Researcher: A phenylalanine stands out at this site, its ring offered by a helix next to an arginine. The target is a 2Fe-2S ferredoxin-type domain-containing protein from a Spirochaetaceae bacterium.

The target sequence is: MRVSFLLNGDKTTLNVQPNTRLIEVLRKDLALTGARPGCLYGTCGFCAILLDGELSLSCMIPAFRVNNCVVTTIEGFMETRDFRDIEIGFHRAGSVPCKFCASAKVLTTHWAITSHPTPDSDTLNRAVNAVQCRCTSYARFSNAIRYSAEVRRKRLHGRKR

The starting minibinder, of 63 residues, is: SNEMIKNFARGIVRDGYVEDEYTEEELEEILVKLKKEFEKKEGRPFDFDDMVREFFKWLKENQ

A model of the two together, with the target as the first chain:
């Protein structure tokens, strides 16, 4: 199966088997290791990426599914101004995620605050529970999301649209 | 699980494995049925590898 897609802004074309998971392509074929294998059942969140702007679990996506789609991994996302908003938010919250969950928590935060620019408690709880890692407290991670949303709102309102 | 099935069905339609014989929604219904039958028979959760194997087995039998 031949697939062509935009990966972190670059056109990528490769052949995959029907049983190839997207995380295998990212890590093994493309050396993008920020998305991490964990449970491989779609529960831990460590394999998170953005598929057409939506938070998705790359271990549960067949690689052929991304044909003609846009895939953003943490490596590409780190180059954006949206990442800087989140970096500031995490710093303010004192939330320092471990290397296994950091990309997942950052991308989950991005999806939560773009979907809900002022996230309520239900949104915060869903986002916090999407990443099954206890390296930082749920309260600090929840505050990191809240501060990230505030930083982003101030940046966007400070710029003319 | 539902996300996994939706992604697989969408990819199968777009890749042309079933030509125009099945819609994305029809394939989702088939995969849900295969999931239920698998879990009843095997007594364990239907995972990604089970989905791939059971679907292509079903497709071969329904040529």
């Amino acid at each position: 199966m031949r697939v062509s897609f935009l990966l972190n802004g670059d056109k990528t074309t490769l052949n995959v088997q029907p049983n190839t998971r997207l995380i295998e392509v990212l890590r093994k074929d493309l050396a993008l290791t920020g998305a991490r294998p964990g449970c491989l059942y779609g529960t831990c969140g460590f394999c998170a990426i953005l598929l057409d702007g939506e938070l998705s679990l790359s271990c549960m996506i067949p690689a052929f599914r991304v044909n003609n789609c846009v895939v953003t991994t943490i490596e590409g996302f780190m180059e954006t101004r949206d990442f800087r908003d989140i970096e500031i938010g995490f710093h303010r919250a004192g939330s320092v995620p471990c290397k296994f969950c950091a990309s997942a928590k950052v991308l989950t935060t991005h999806w939560a605050i773009t979907s809900h620019p002022t996230p309520d408690s239900d949104t915060l709880n869903r986002a916090v529970n999407a990443v099954q890692c206890r390296c930082t407290s749920y309260a600090r991670f929840s505050n990191a999301i809240r501060y990230s949303a505030e930083v982003r709102r101030k940046r966007l309102h400070g710029r003319k649209r | 699980s539902n996300e996994m099935i939706k992604n697989f069905a969408r990819g199968i339609v777009r890749d042309g494995y079933v030509e125009d014989e099945y819609t994305e929604e029809e394939l989702e219904e088939i995969l849900v049925k295969l999931k239920k039958e698998f879990e009843k028979k095997e007594g364990r959760p239907f995972d990604f590898d089970d989905m791939v194997r059971e679907f292509f087995k079903w497709l071969k039998e329904n040529q």

Modeller: That ring is the target's F64, beside R65. Loops supply much of the remaining site, including P18 to R21 and M60 to P62. Every structure and outcome here is computed, so effects on binding are informed guesses rather than measurements.

Researcher: The binder's D49, in helix 3, forms a salt bridge with the target's R21. Explain what D49E does to binding.

Modeller: It is predicted to impair binding severely, leaving no reliable bound arrangement. Glutamate keeps the charge but adds a carbon, so the salt bridge may depend on aspartate's shorter reach. The starting design remains the parent sequence, the best so far, on which each new design is built.

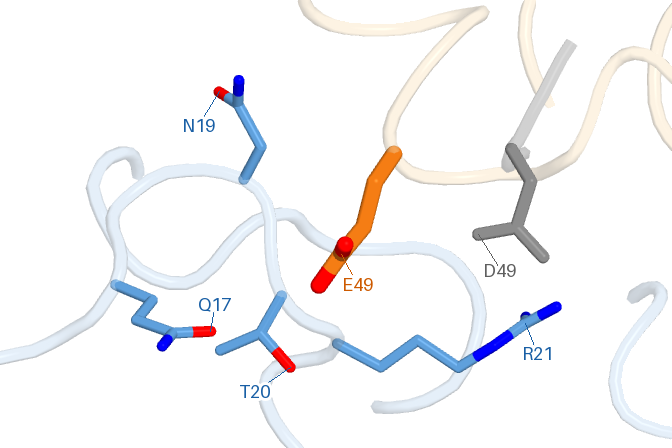
D49E near the target's N19 and R21, with the old side chain gray, the new one orange and target residues blue. The close-ups each come from a single predicted structure, whose polar contacts are dashed; the text counts only contacts that most of the models share.

Researcher: Next door, the binder's F48 rests against the target's N19, R21, M60, I61 and P62. Would F48A outcompete the parent sequence?

Modeller: No, it is expected to lose badly, and the complex becomes uncertain. A methyl group presumably cannot cover the surface that the ring spans between these loops.

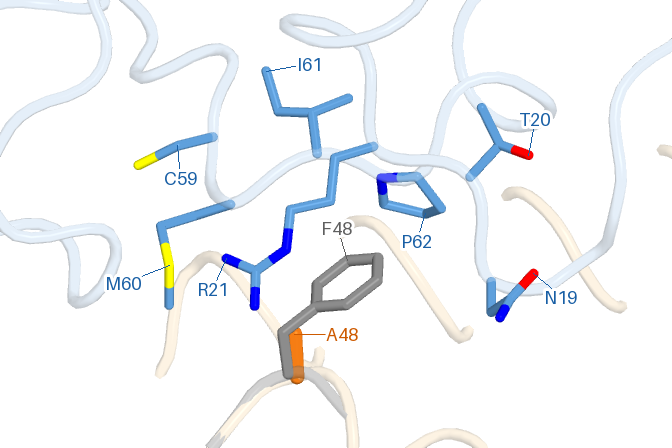
F48A laid onto the earlier pose, beside the target's N19, R21 and M60 to P62.

Researcher: Report the expected outcome of F48E, replacing that same ring.

Modeller: Binding is likely much impaired, with no dependable placement. Although the target's R21 offers a positive charge, M60, I61 and P62 are nonpolar and probably make poor company for a carboxylate.

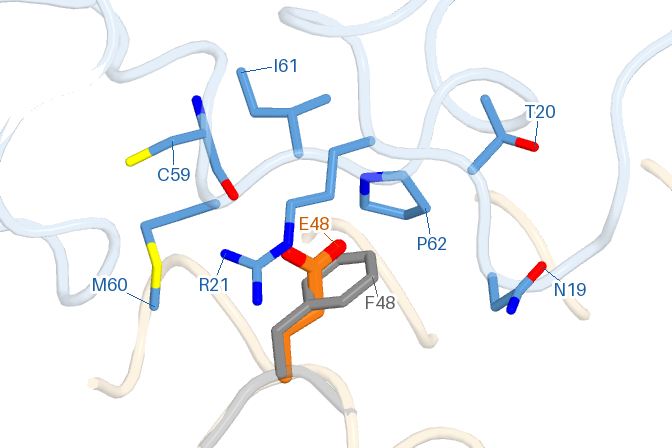
F48E laid onto the earlier pose, beside the target's R21 and M60 to P62.

Researcher: G11, in binder helix 1, just grazes the target's F64 and R65. Would G11I be a step backward?

Modeller: Yes, predicted binding worsens sharply and no convincing complex emerges. Glycine may let the helix approach closely where a branched side chain has no room.

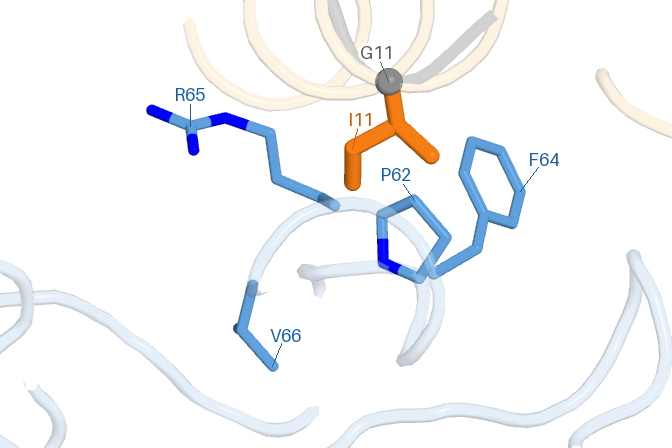
G11I laid onto the earlier pose, near the target's F64 and R65.

Researcher: The binder's S1 and N2 make no lasting target contact. Is S1P+N2D a help, a hindrance or neither?

Modeller: Neither, really, in the prediction. The new residues also stay clear of the target, which probably explains the tie. The parent sequence is unchanged.

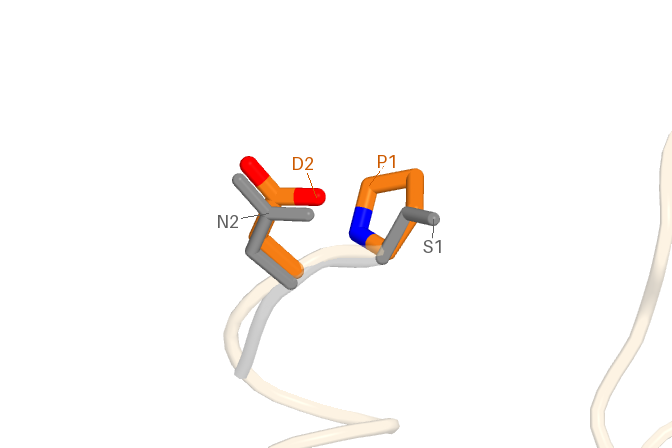
S1P+N2D, with no target residue close enough to draw.

Researcher: The binder's M4, in helix 1, lies against the target's M60. Explain what M4I does.

Modeller: It greatly impairs modelled binding, and the binder's placement becomes doubtful. Isoleucine is also hydrophobic, but branches near the backbone and may adapt less readily than methionine. The contacts alone don't explain so large a loss.

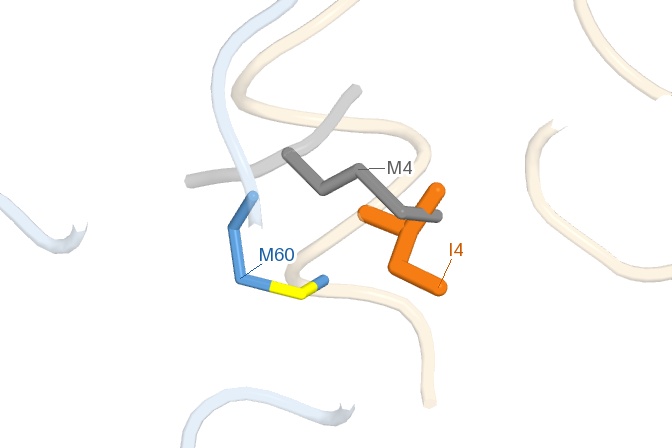
M4I beside the target's M60.

Researcher: Binder I12 touches the target's F64, and Y17, in a binder loop, touches the target's M1. Would I12A+Y17F outcompete the parent sequence?

Modeller: Yes, plausibly it would, going by the prediction. A12 only brushes F64, while F17 reaches both M1 and F64. Trimming position 12 may make room for the ring, and losing the hydroxyl may suit this nonpolar patch, but neither substitution can be credited alone. Both enter the parent sequence.

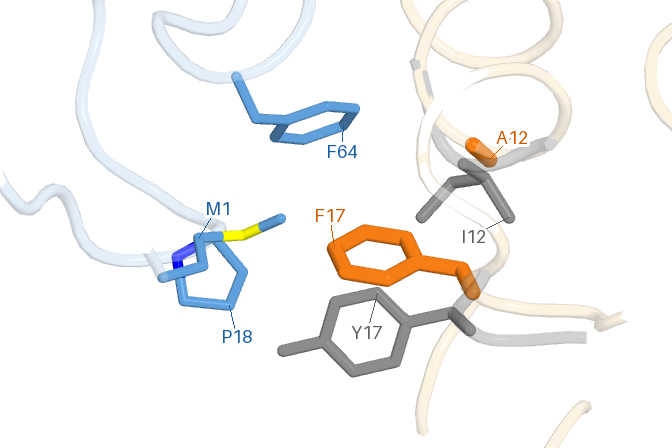
I12A+Y17F near the target's M1, P18 and F64.

Researcher: Binder N7, in helix 1, lies along the target's R65 and hydrogen-bonds to it. Report the expected outcome of N7V.

Modeller: Binding is likely far weaker, with no trustworthy docking. Valine's side chain cannot accept a hydrogen bond, so the loss of that polar link is a plausible cause.

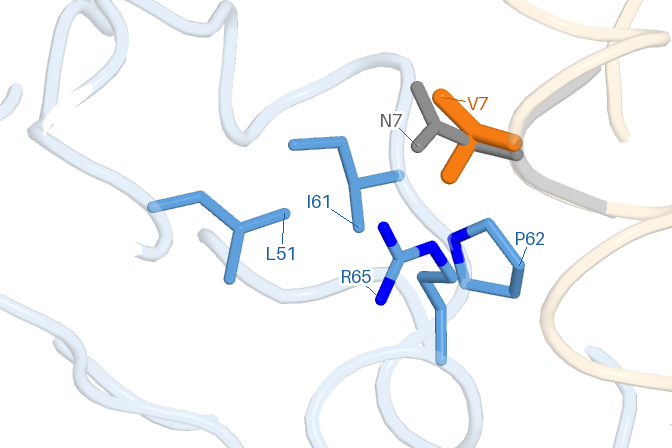
N7V laid onto the earlier pose, near the target's P62 and R65.

Researcher: The binder's F8, also in helix 1, contacts the target's P62 and F64. Would F8H be a step backward?

Modeller: Yes, modelled binding worsens. H8 keeps F64 but loses P62. A smaller, more polar ring probably covers this hydrophobic pair less well.

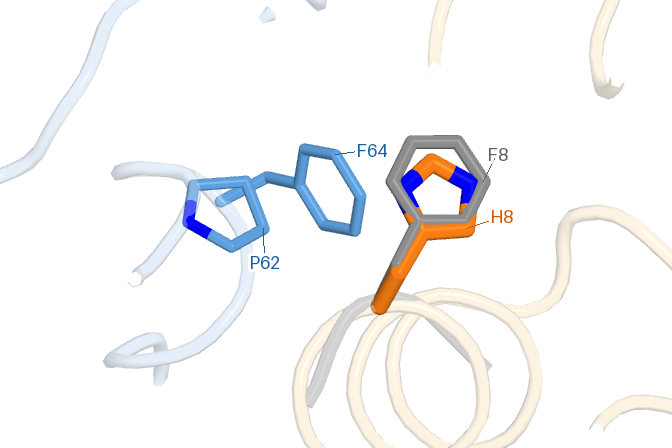
F8H beside the target's P62 and F64.

Researcher: Binder R14 sits near the like-charged target R65 and hydrogen-bonds to the backbone of target N67, while F48 still spans the target's loops. What is your verdict on R14W+F48N?

Modeller: A major hindrance, as predicted, with no credible bound structure. Losing the F48 ring could suffice, given the earlier substitutions there, so the effect of R14W is unknown.

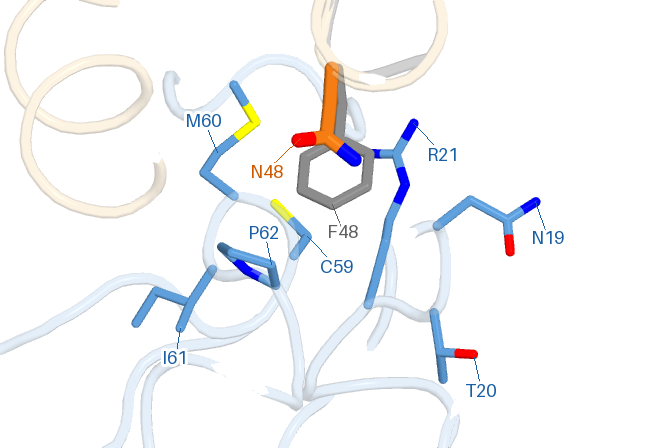
F48N laid onto the earlier pose, beside the target's R21 and M60 to P62.

Researcher: The binder's F17 touches the target's M1 and F64. Explain what F17L does.

Modeller: It enhances predicted binding and joins the parent sequence. L17 keeps the same partners, so the contacts don't explain the gain. Perhaps a compact aliphatic side chain fits between them more comfortably than a flat ring.

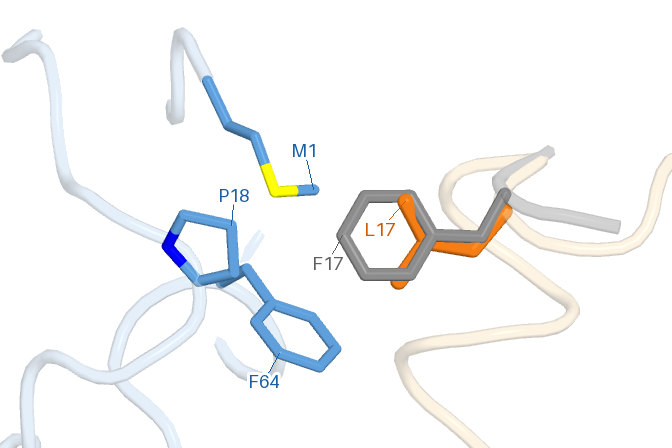
F17L near the target's M1, P18 and F64.

Researcher: D15, in binder helix 1, touches the target's M1 and hydrogen-bonds to its N67. Would D15V outcompete the parent sequence?

Modeller: Yes, it is expected to. V15 gives up the hydrogen bond but nestles against M1, F64 and N67. Replacing a charge with a small hydrophobic group probably suits the M1 and F64 patch. This substitution is carried forward too.

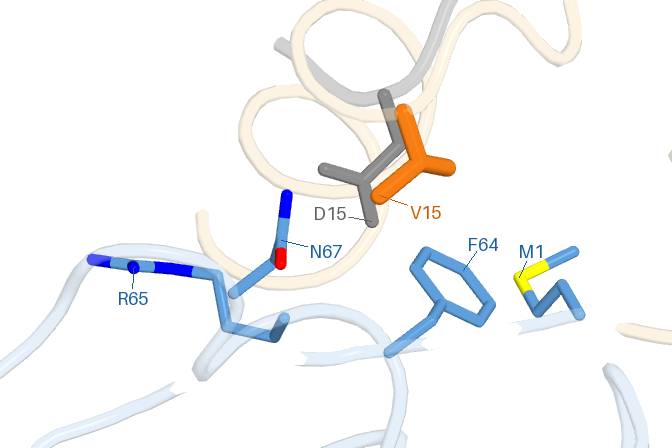
D15V among the target's M1, F64, R65 and N67.

Researcher: Binder F8 covers the target's P62 and F64, and binder D49 pairs with its R21. Report the expected outcome of F8M+D49S.

Modeller: Binding is likely impaired. M8 retains both partners, but S49 has no stable contact, and binder D47 leaves target Y41. New contacts, from binder R14 to the target's N67 and N68 backbone and from binder V52 to target P18, don't compensate. The missing salt bridge is a suspect, though the missing ring may matter too.

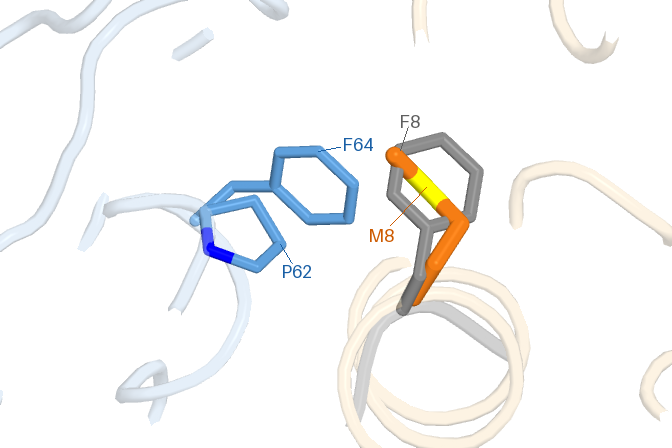
F8M beside the target's P62 and F64.

Researcher: Binder N7 still holds its hydrogen bond to target R65. Would N7W be a step backward?

Modeller: Yes, a long one in the prediction, with the bound position left unresolved. Tryptophan can stack against arginine, but it lacks asparagine's accepting oxygen and may be too bulky here.

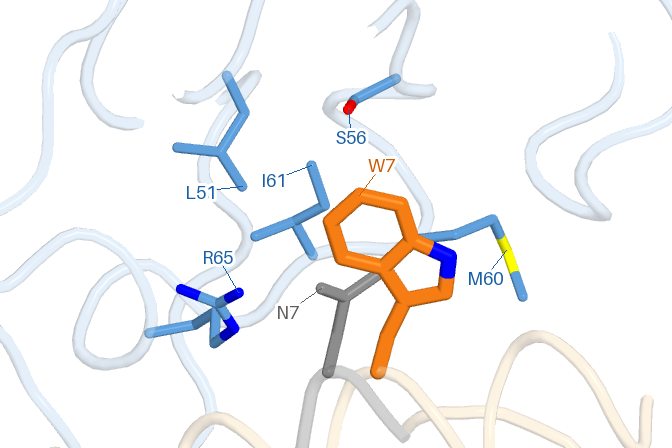
N7W near the target's L51, M60, I61 and R65.

Researcher: Binder M4 meets target M60, and binder F8 meets target P62 and F64. Does M4I+F8I help, hinder or neither?

Modeller: It is a predicted hindrance. I4 still reaches M60, but I8 hardly meets P62 or F64. Binder N7 trades its hydrogen bond to R65 for one to the M60 backbone and touches P62, binder R14 reaches target C69, and binder L17 loses M1 and F64. This suggests that helix 1 shifts. Why the complex holds here, unlike with M4I alone in an earlier parent sequence, is unclear.

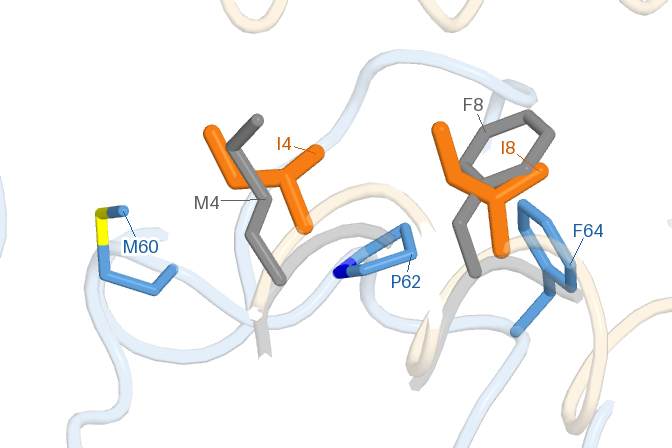
M4I+F8I near the target's M60, P62 and F64.

Researcher: Explain what N7D+F8P does, replacing the binder's contacts with target R65 and with P62 and F64.

Modeller: It is expected to impair binding heavily, and no reliable complex forms. Aspartate could in principle pair with R65, but proline removes the ring and probably distorts helix 1. Their effects cannot be separated.

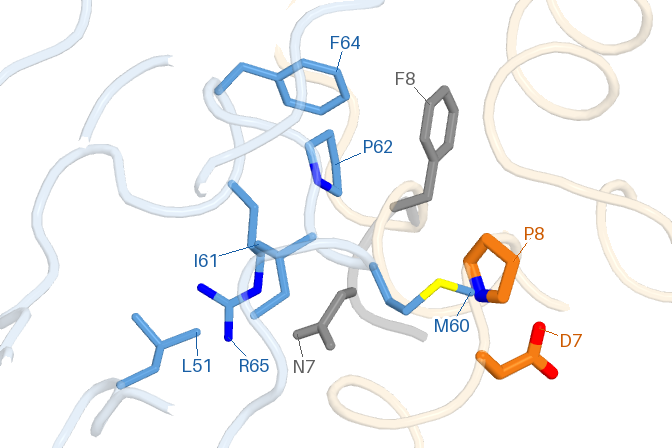
N7D+F8P laid onto the earlier pose, near the target's P62, F64 and R65.

Researcher: Binder F8 and F48 both touch target P62, with F8 also on F64 and F48 on R21, M60 and I61. Would F8R+F48L outcompete the parent sequence?

Modeller: No, it would plausibly lose by a wide margin, its modelled placement being uncertain. Arginine brings charge to a nonpolar patch, and leucine covers less than phenylalanine. Either could be responsible.

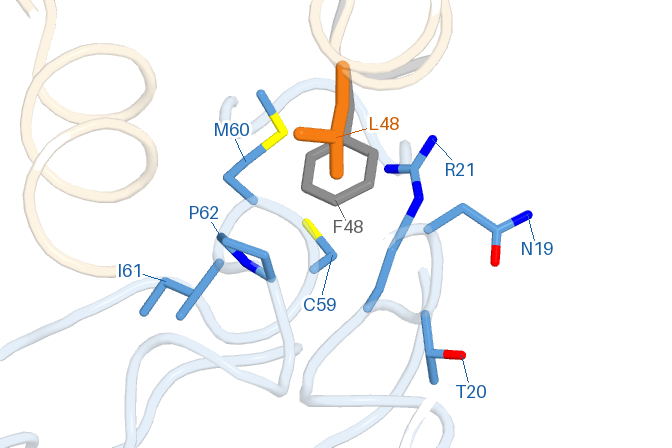
F48L laid onto the earlier pose, beside the target's R21 and M60 to P62.

Researcher: Binder V15 sits against the target's M1, F64 and N67. Report the expected outcome of V15R.

Modeller: Binding is likely impaired. R15 keeps M1 and N67 and hydrogen-bonds to the backbone of target R2, while binder F48 picks up target N19. However, R15 loses F64. Aspartate also lacked that contact, which suggests that it is worth more here than a hydrogen bond.

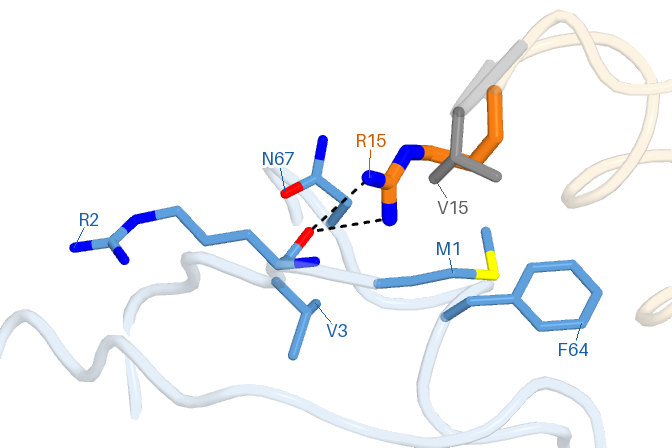
V15R near the target's M1, R2, F64 and N67.

Researcher: Binder A12 only skims target F64. Would A12F be a step backward?

Modeller: Yes, predicted binding worsens. F12 does engage F64, but binder N7 leaves R65 for the M60 backbone, and binder V15 loses N67. New contacts from binder D49 to target N19 and binder V52 to target P18 don't make up for it. The added bulk probably nudges the helix out of place.

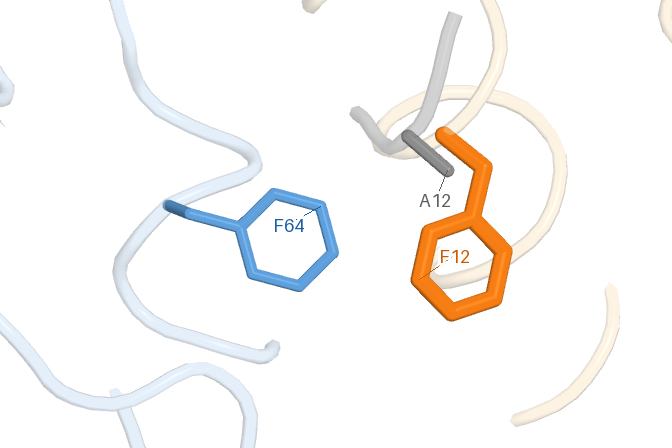
A12F beside the target's F64.

Researcher: Which design comes out best overall?

Modeller: The one carrying I12A+D15V+Y17L relative to the start. It is predicted to bind far better than the starting design, with a confidently modelled interface.

Its sequence is: SNEMIKNFARGAVRVGLVEDEYTEEELEEILVKLKKEFEKKEGRPFDFDDMVREFFKWLKENQ

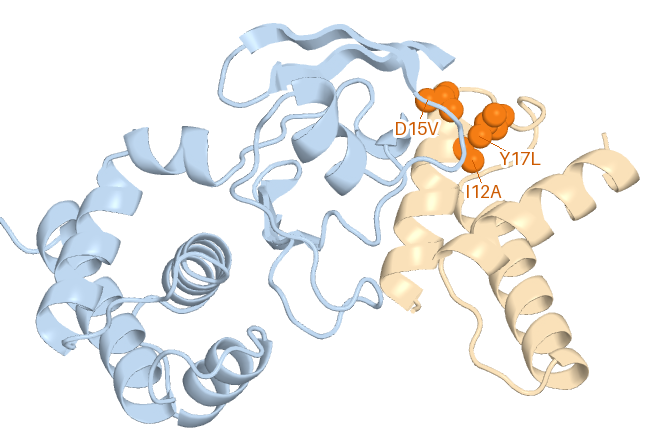
The final complex, with the target pale blue, the binder pale orange and side chains that differ from the start as orange spheres.

Researcher: What does this target want from a binder?

Modeller: The predictions favor closely fitted hydrophobic cover around the target's F64 and M1: phenylalanine at binder position 8, valine at 15 and leucine at 17, with glycine at 11 and alanine at 12 leaving room. They also favor binder F48 across the target's R21 and M60 to P62, and flexible M4 against its M60.

The preferred polar links are short ones, binder N7 to target R65 and binder D49 to target R21. Binder R10 and R14 remain near the like-charged R65, but neither is tested alone.

The predictions argue against charge at 15, bulk at 11 or 12, replacing either phenylalanine, and disturbing those polar links, even by lengthening aspartate to glutamate.